# Mutating a minibinder against a DUF2383 domain protein

The target was a DUF2383 domain-containing protein from Bacillota.

Target sequence: MNENEEILEYIYQTSNMGMQSTKDLINSLKGKDNKIKKLVEEIEKNYEKYAKETEKLLNRQELKAKPIGMMAKAMSKMSINKEMISDNSDANIADMLIQGLTMGNLELSKHIDNYEKTADKKIINLAKNLKKFGEEYIEKLKNYL

Starting minibinder: EEDEEEEEFAEELLEYVEDNPEPNSFYAFFFLMLLAKQTKNPRLRLRLQRAQLKIFRSFADDDDDDDDRRDAAADLEELLDRRFERMRREEEE

In silico complex, binder last:
Amino acid sequence: MNENEEILEYIYQTSNMGMQSTKDLINSLKGKDNKIKKLVEEIEKNYEKYAKETEKLLNRQELKAKPIGMMAKAMSKMSINKEMISDNSDANIADMLIQGLTMGNLELSKHIDNYEKTADKKIINLAKNLKKFGEEYIEKLKNYL
Amino acid sequence: EEDEEEEEFAEELLEYVEDNPEPNSFYAFFFLMLLAKQTKNPRLRLRLQRAQLKIFRSFADDDDDDDDRRDAAADLEELLDRRFERMRREEEE
Repeated sequence: MNENEEILEYIYQTSNMGMQSTKDLINSLKGKDNKIKKLVEEIEKNYEKYAKETEKLLNRQELKAKPIGMMAKAMSKMSINKEMISDNSDANIADMLIQGLTMGNLELSKHIDNYEKTADKKIINLAKNLKKFGEEYIEKLKNYL
Repeated sequence: EEDEEEEEFAEELLEYVEDNPEPNSFYAFFFLMLLAKQTKNPRLRLRLQRAQLKIFRSFADDDDDDDDRRDAAADLEELLDRRFERMRREEEE
């Protein structure tokens, strides 16, 4: 797999997972008075934006999206979302999202470092913007811990 | 029951992570986190959190070219260390 394909597939899979996970979380919070709701909605919207942008780039590169084998299995277990996450406090939600965003950013940074000199600048910039999104929202989420 | 099914999935994930060093590390990390938050078994929770820390260290210790990456890593490491220390105390009591 070439450098462009590897980075784009990572961003696409990560953004889709983030989008679906936050959508499920938003649904689980319906009718509850969690103060973190607006922030989770902002995170979902951002992941949706990156998933759509990455899909466009994959199509323009005429790249095939990888089968999401391990991701599909993981998302199947996550779709029992309401039953796996029993603690719906703002603090627990913030902790969960901070861990996910932090780990996602660490992997993203590794892809950027590995391929910055060889991958398309537009793709590297997309990855850097996704990293900045993660950094911004990690800081905002800390207010809910 | 749901608890038994959850523990079986946790054991499968732990075994998968040990056998497959780095494929899909983000997903492994995230699901280890979710299982550690939900399990009622303190020994299993400790194992799940150790596996999280192992995955995290494989990404955090490589490089110091990016101060922002190091700051995020330090925050998460502190969080995981506090939970790990708390779990050790509870198990010893």

All structures and mutation effects described here came from computer predictions, not measurements.

## The second helix and the outer contacts

The first step was F31L/D66S/R69D. The binder's F31, in helix 2, rested on target M17, A74 and M78, and loop residue D66 grazed target K131. In helix 4, R69 lay against target L106 and S109 and formed a salt bridge with D113. The predicted effect on binding was neutral, so the starting design remained the parent sequence. L31 kept only M78, and S66 still grazed K131. D69 sat near the like-charged D113, but a hydrogen bond to S109 and a salt bridge with K131 may have compensated.

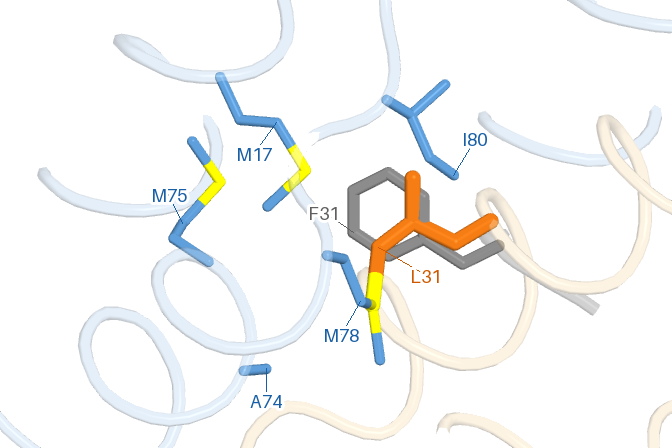
F31L beside target M17, A74, M75 and M78, with the old side chain in gray, the new one in orange and target residues in blue. Dashes in these pictures mark polar contacts in a single prediction; the text follows the consensus of the predictions, so the two can differ.

Q52D/R69G changed the same arginine along with helix 3's Q52, which hydrogen-bonded to target Q99. Predicted engagement fell relative to the parent sequence, and the pair was dropped. No reliable pose emerged. Glycine offers no side chain and aspartate has less reach than glutamine, so either mutation could have been responsible.

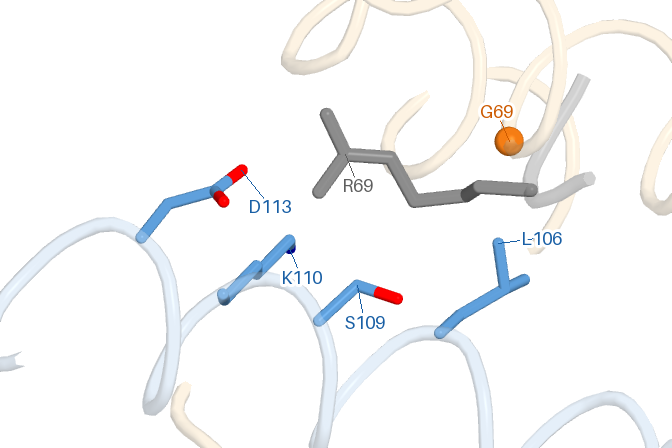
R69G with target L106, S109, K110 and D113.

Next came F29A/A73D. The binder's F29, in helix 2, covered target Q99 and M103, while A73 in helix 4 had no consistent partner. The pair was predicted to hurt binding and was discarded. The complex could not be modelled with confidence, leaving both the lost ring and the added charge as possible causes.

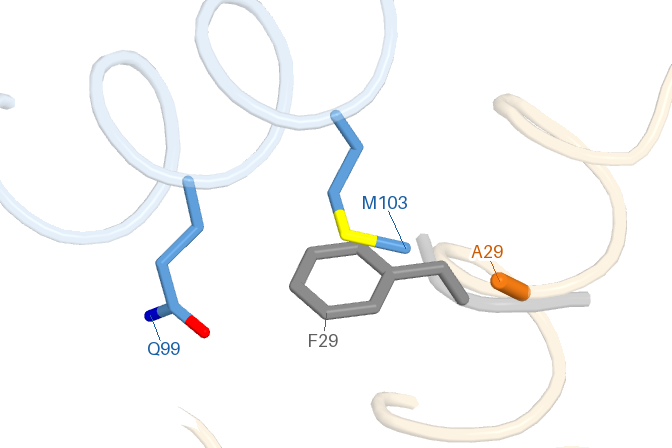
F29A with target Q99 and M103.

F26Y/K37R/D63N altered both ends of helix 2 and a loop. F26 sat on target M17, G100, M103 and G104, with a backbone hydrogen bond to E107. K37 hydrogen-bonded to target N92 and paired with D95, and D63 made no steady contact. Predicted engagement intensified greatly, and this variant became the parent sequence.

Y26 kept most of the old contacts, trading target G100 for T14, while N63 only brushed target K110. R37 retained lysine's partners and added packing on target I85, D95 and M96, plus hydrogen bonds to the backbones of S86 and N92. Arginine's broad, flat tip can pack and donate several hydrogen bonds at once, making it a plausible contributor, though none of the three mutations was tested alone.

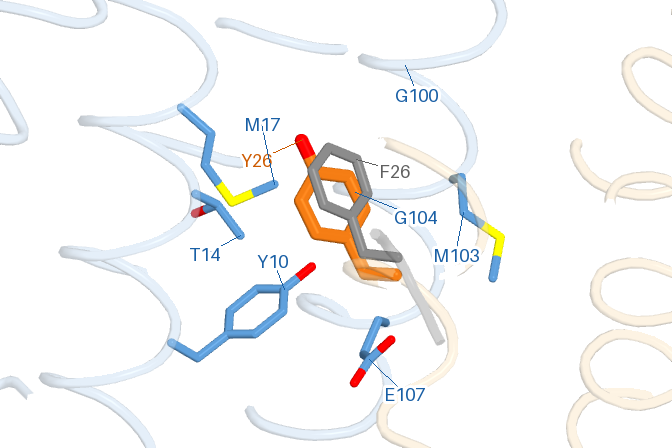
F26Y with target T14, M17, G100, M103, G104 and E107.

M33I changed a helix 2 methionine lying across target M96, Q99 and G100. The model suggested that it severely hindered recognition, and methionine stayed. There was no trustworthy pose to inspect, but isoleucine branches close to the backbone and may not fit where a slender, flexible chain did.

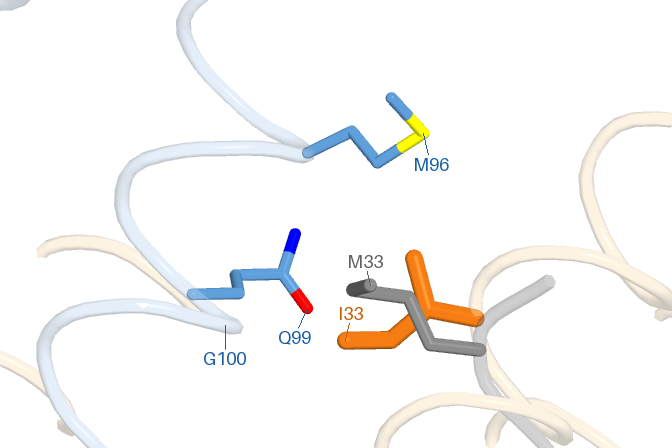
M33I with target M96, Q99 and G100.

## The flanking helices

F59Y added a hydroxyl to the helix 3 ring that lay on target M103, L106 and E107. The computed verdict on binding was unfavorable, and it was not kept. Y59 preserved that packing and even hydrogen-bonded to E107, but the binder's R69 lost its hydrogen bond to target S109, and R37 its packing on target D95. The new bond perhaps failed to repay the cost of taking a hydroxyl out of water.

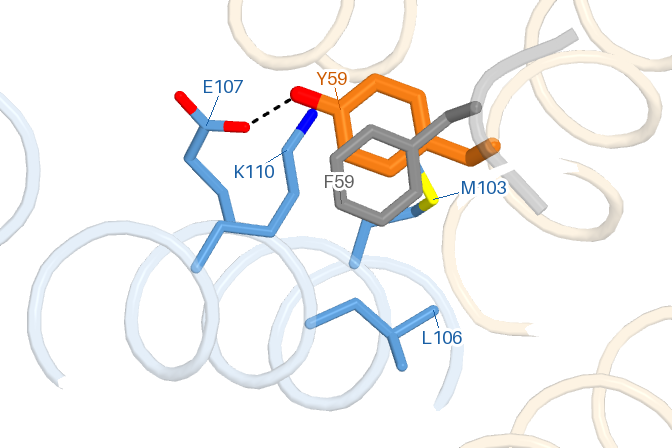
F59Y with target M103, L106, E107 and K110.

In F9M/L80I, helix 1's F9 had spanned target M70, K73, A74 and K77, and helix 4's L80 had touched target Q99. Modelled engagement was reduced, so the parent sequence stood. M9 reached only K77, and I80 hardly met Q99. The binder's R37 also lost target I85 and S86, and R83 its salt bridge with target D95. Thinner packing at either mutated site may have loosened the fit.

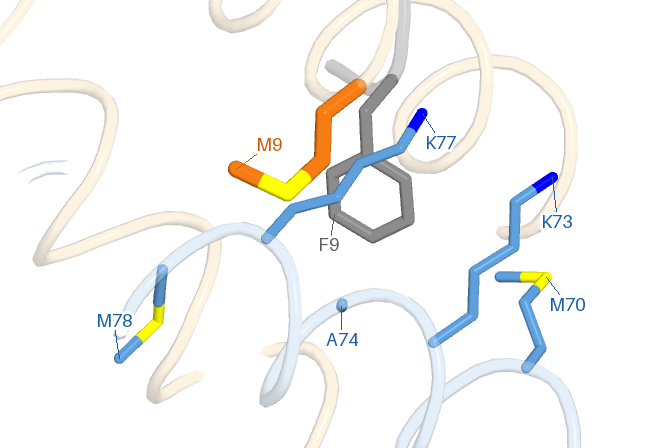
F9M with target M70, K73, A74, K77 and M78.

Then there was R69K. The arginine leaned on target L106 and S109, hydrogen-bonded to S109 and paired with D113, close to the positive K110. The mutation was predicted to hurt binding badly and was rejected. K69 kept the salt bridge and the packing on S109, but lost L106 and the hydrogen bond, while the distant R37 slipped off target I85 and S86. Positive charge alone was evidently not enough. The neutral variant containing R69D, made on an earlier parent, had also hydrogen-bonded to S109, so that bond may matter more than the charge.

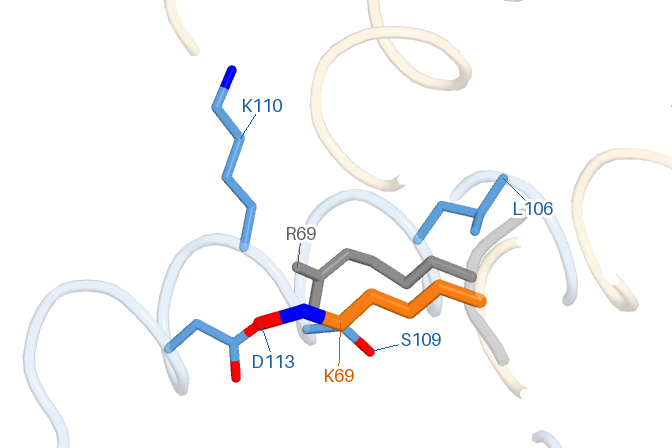
R69K with target L106, S109, K110 and D113.

F59L returned to the binder's ring over target M103, L106 and E107. Predicted engagement waned sharply, and phenylalanine was retained. L59 no longer reached L106, and the binder's L34 and R37 lost target M84 and I85, respectively. Taken with F59Y, this suggested a site suited to a large ring without a polar tip.

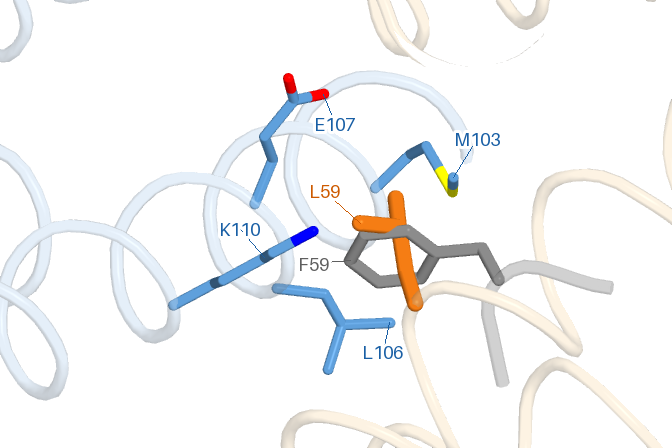
F59L with target M103, L106, E107 and K110.

## The central helix and the target's loop

M33Q put an amide in place of the binder's methionine on target M96, Q99 and G100. The model suggested much poorer recognition, and the mutation was set aside. Again no dependable pose was found. Glutamine is unbranched near the backbone but polar, while isoleucine is nonpolar but branched, so this position probably needed both methionine's shape and its greasiness.

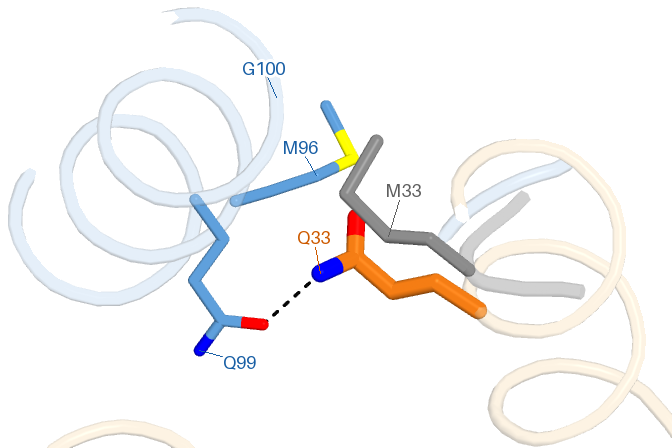
M33Q with target M96, Q99 and G100.

R37Q/Q38F changed two neighbors in helix 2. R37 engaged target I85, S86, N92, D95 and M96, whereas Q38 only skimmed target M78 and K82 to M84. The predicted effect on binding was unfavorable, and neither was carried forward. Q37 held on to S86, N92 and M96 but lost I85 and the D95 salt bridge. F38 settled on target M84 and I85, which apparently did not offset the losses, including the binder's Y26 leaving target M17.

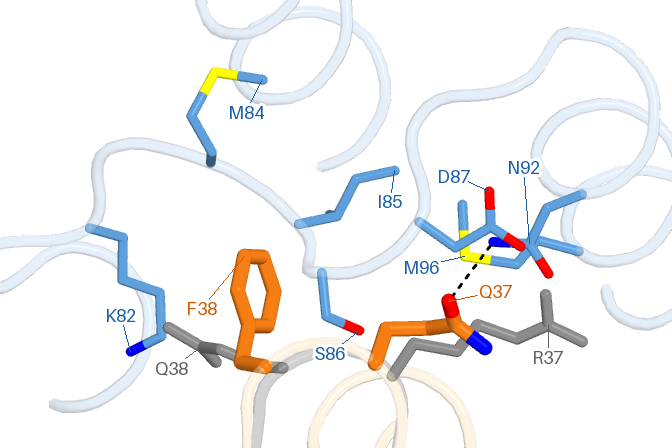
R37Q/Q38F with target M84, I85, S86, N92 and M96.

F30G removed the helix 2 ring resting on target M17 and S21. Computed engagement fell far below that of the parent sequence, which was kept. The model could not place this variant reliably. Glycine probably left a hole in the interface, and its flexibility may also have weakened the helix.

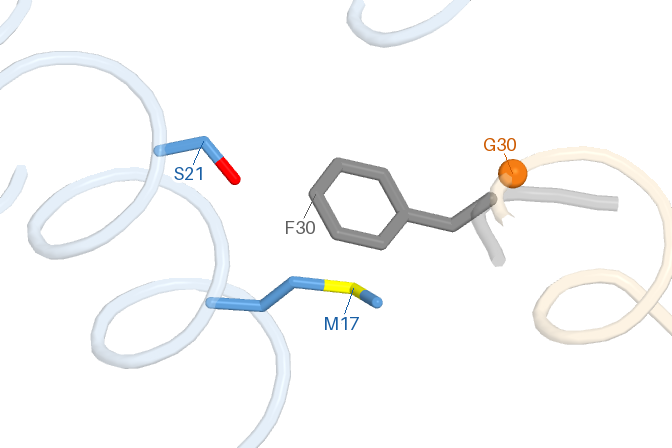
F30G with target M17 and S21.

## The fourth helix and the methionine patch

Next up was L79M/R83H, both in helix 4. L79 lay against target D95 and I98, and R83 hydrogen-bonded to target N92 and paired with D95. The two mutations were predicted to leave binding about the same and were not adopted. M79 kept leucine's partners, while H83 made only glancing contacts. The R83 salt bridge therefore looked dispensable here, perhaps because the binder's R37 also paired with D95.

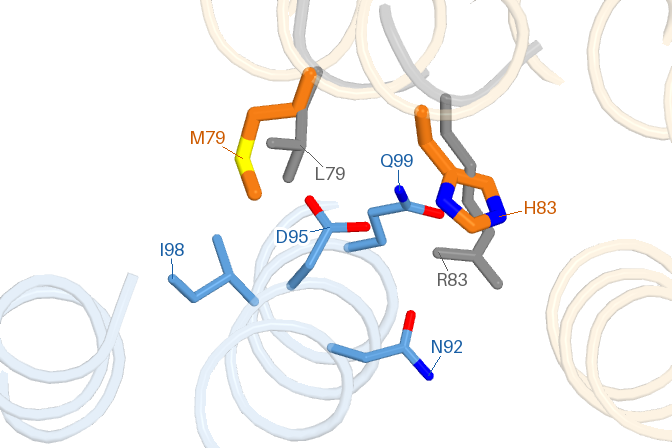
L79M/R83H with target N92, D95, I98 and Q99.

F31Y/F56K changed two aromatics. In helix 2, F31 nestled among target M17, M71, A74, M75 and M78, while helix 3's F56 just brushed target M103 and L106. Predicted engagement dropped steeply, and the pair was discarded. The binder shifted on the target. Y31 hydrogen-bonded to target D24 and kept only M75 and M78 of its old partners, K56 made little contact, and F9 lost target M70 and K77. Since leucine had been tolerated at 31, the hydroxyl may have pulled the ring out of its nonpolar patch, though the new lysine could also have been to blame.

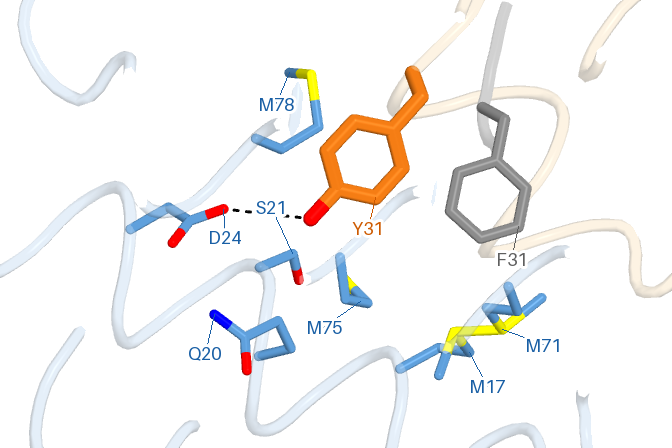
F31Y with target M17, D24, M71, M75 and M78.

S25P/Y27F altered the start of helix 2, where S25 grazed target M103 and E107, and Y27 lay on target Q13, M17 and M71. The model suggested enhanced recognition, and this became the parent sequence. P25 made the same light contacts as serine, while F27 rested on target M70 and M71. Proline often suits a helix's first turn, and phenylalanine suits a methionine-rich surface, so either could have helped.

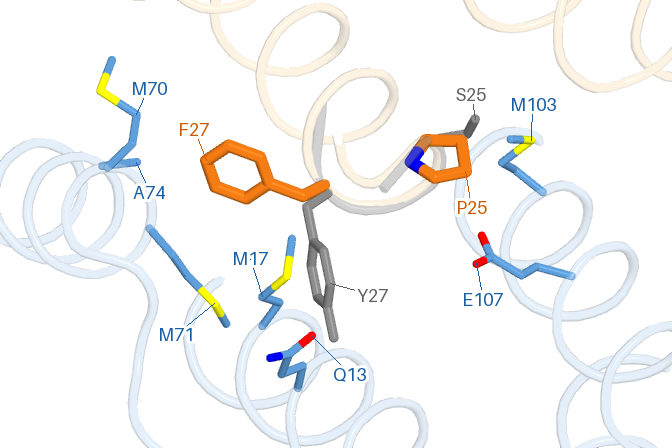
S25P/Y27F with target Q13, M17, M70, M71, M103 and E107.

## The loops and the rim

N24Q lengthened a binder loop residue just before helix 2 that lightly touched target Q13. The prediction for binding was favorable, and the mutation joined the parent sequence. Q24 merely brushed target I68 instead, so the contacts did not explain the gain.

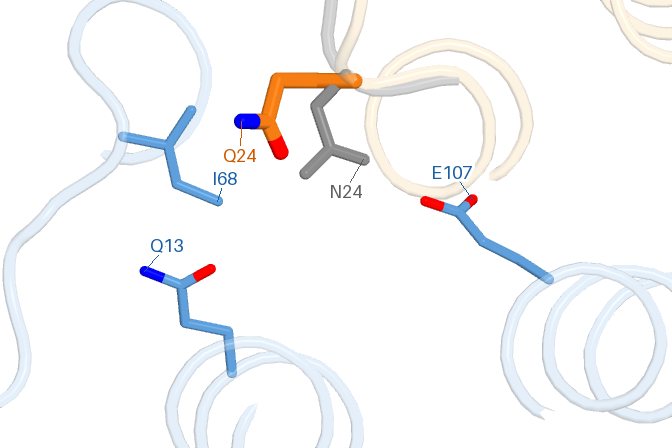
N24Q with target Q13, I68 and E107.

A60V/L79M combined a loop position that had no steady target contact with the helix 4 leucine, which in this parent sequence rested on target I98. Predicted engagement improved, and both mutations were kept. V60 still had no steady partner, while M79 lay on both D95 and I98. Methionine's reach may have helped, but L79M had been neutral alongside R83H, and an indirect effect of V60 could not be excluded.

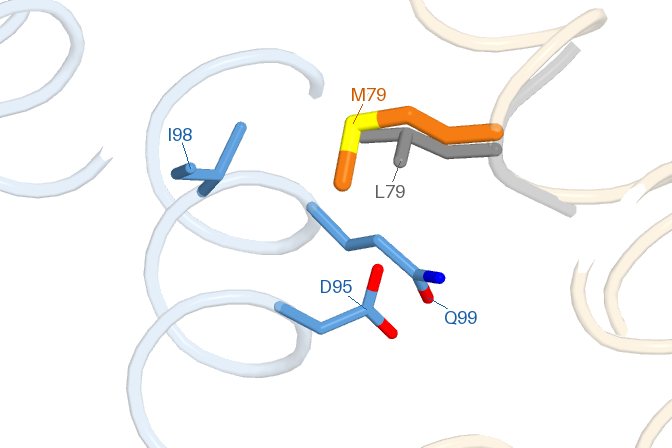
L79M with target D95, I98 and Q99.

## What the target wants

The best design carried N24Q/S25P/F26Y/Y27F/K37R/A60V/D63N/L79M. It had a confidently modelled interface and was predicted to bind far better than the start.

Final minibinder: EEDEEEEEFAEELLEYVEDNPEPQPYFAFFFLMLLARQTKNPRLRLRLQRAQLKIFRSFVDDNDDDDDRRDAAADLEEMLDRRFERMRREEEE

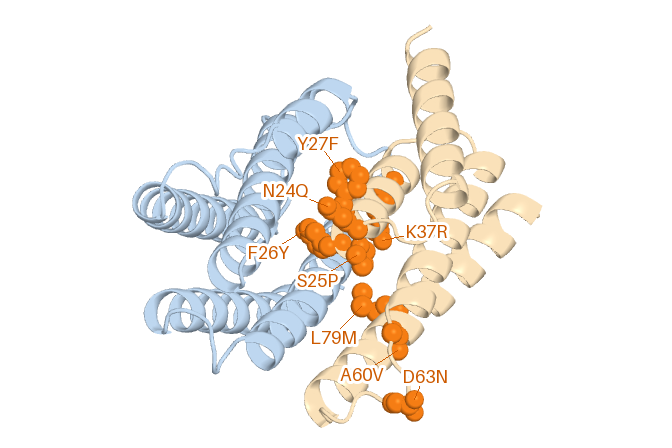
The whole final complex, with the target in pale blue, the binder in pale orange and side chains that differ from the start as orange spheres.

The predictions favored a largely aromatic face on binder helix 2, laid over the target's methionines. Y26, F27, F30 and F31 surrounded target M17, and F29 covered target Q99 and M103. Position 33 called for a slender, nonpolar methionine against target M96 and Q99. On helix 3, position 59 preferred phenylalanine to either tyrosine or leucine over target M103, L106 and E107.

Around that core, the predictions favored arginine at binder position 37, meeting target I85, S86, N92 and D95, and arginine over lysine at 69, meeting target L106, S109 and D113. P25, Q24, V60 and M79 belonged to improved designs, although only Q24 was tested alone.

The changes to avoid, by these predictions, were stripping the ring from binder position 30 and putting a branched or polar side chain at 33. Variants with smaller residues at 9 or 29 also fared worse, though each carried a second mutation. Extra hydrogen bonds deserved caution, since tyrosines at 31 and 59 each found a new polar partner in variants predicted to bind less well.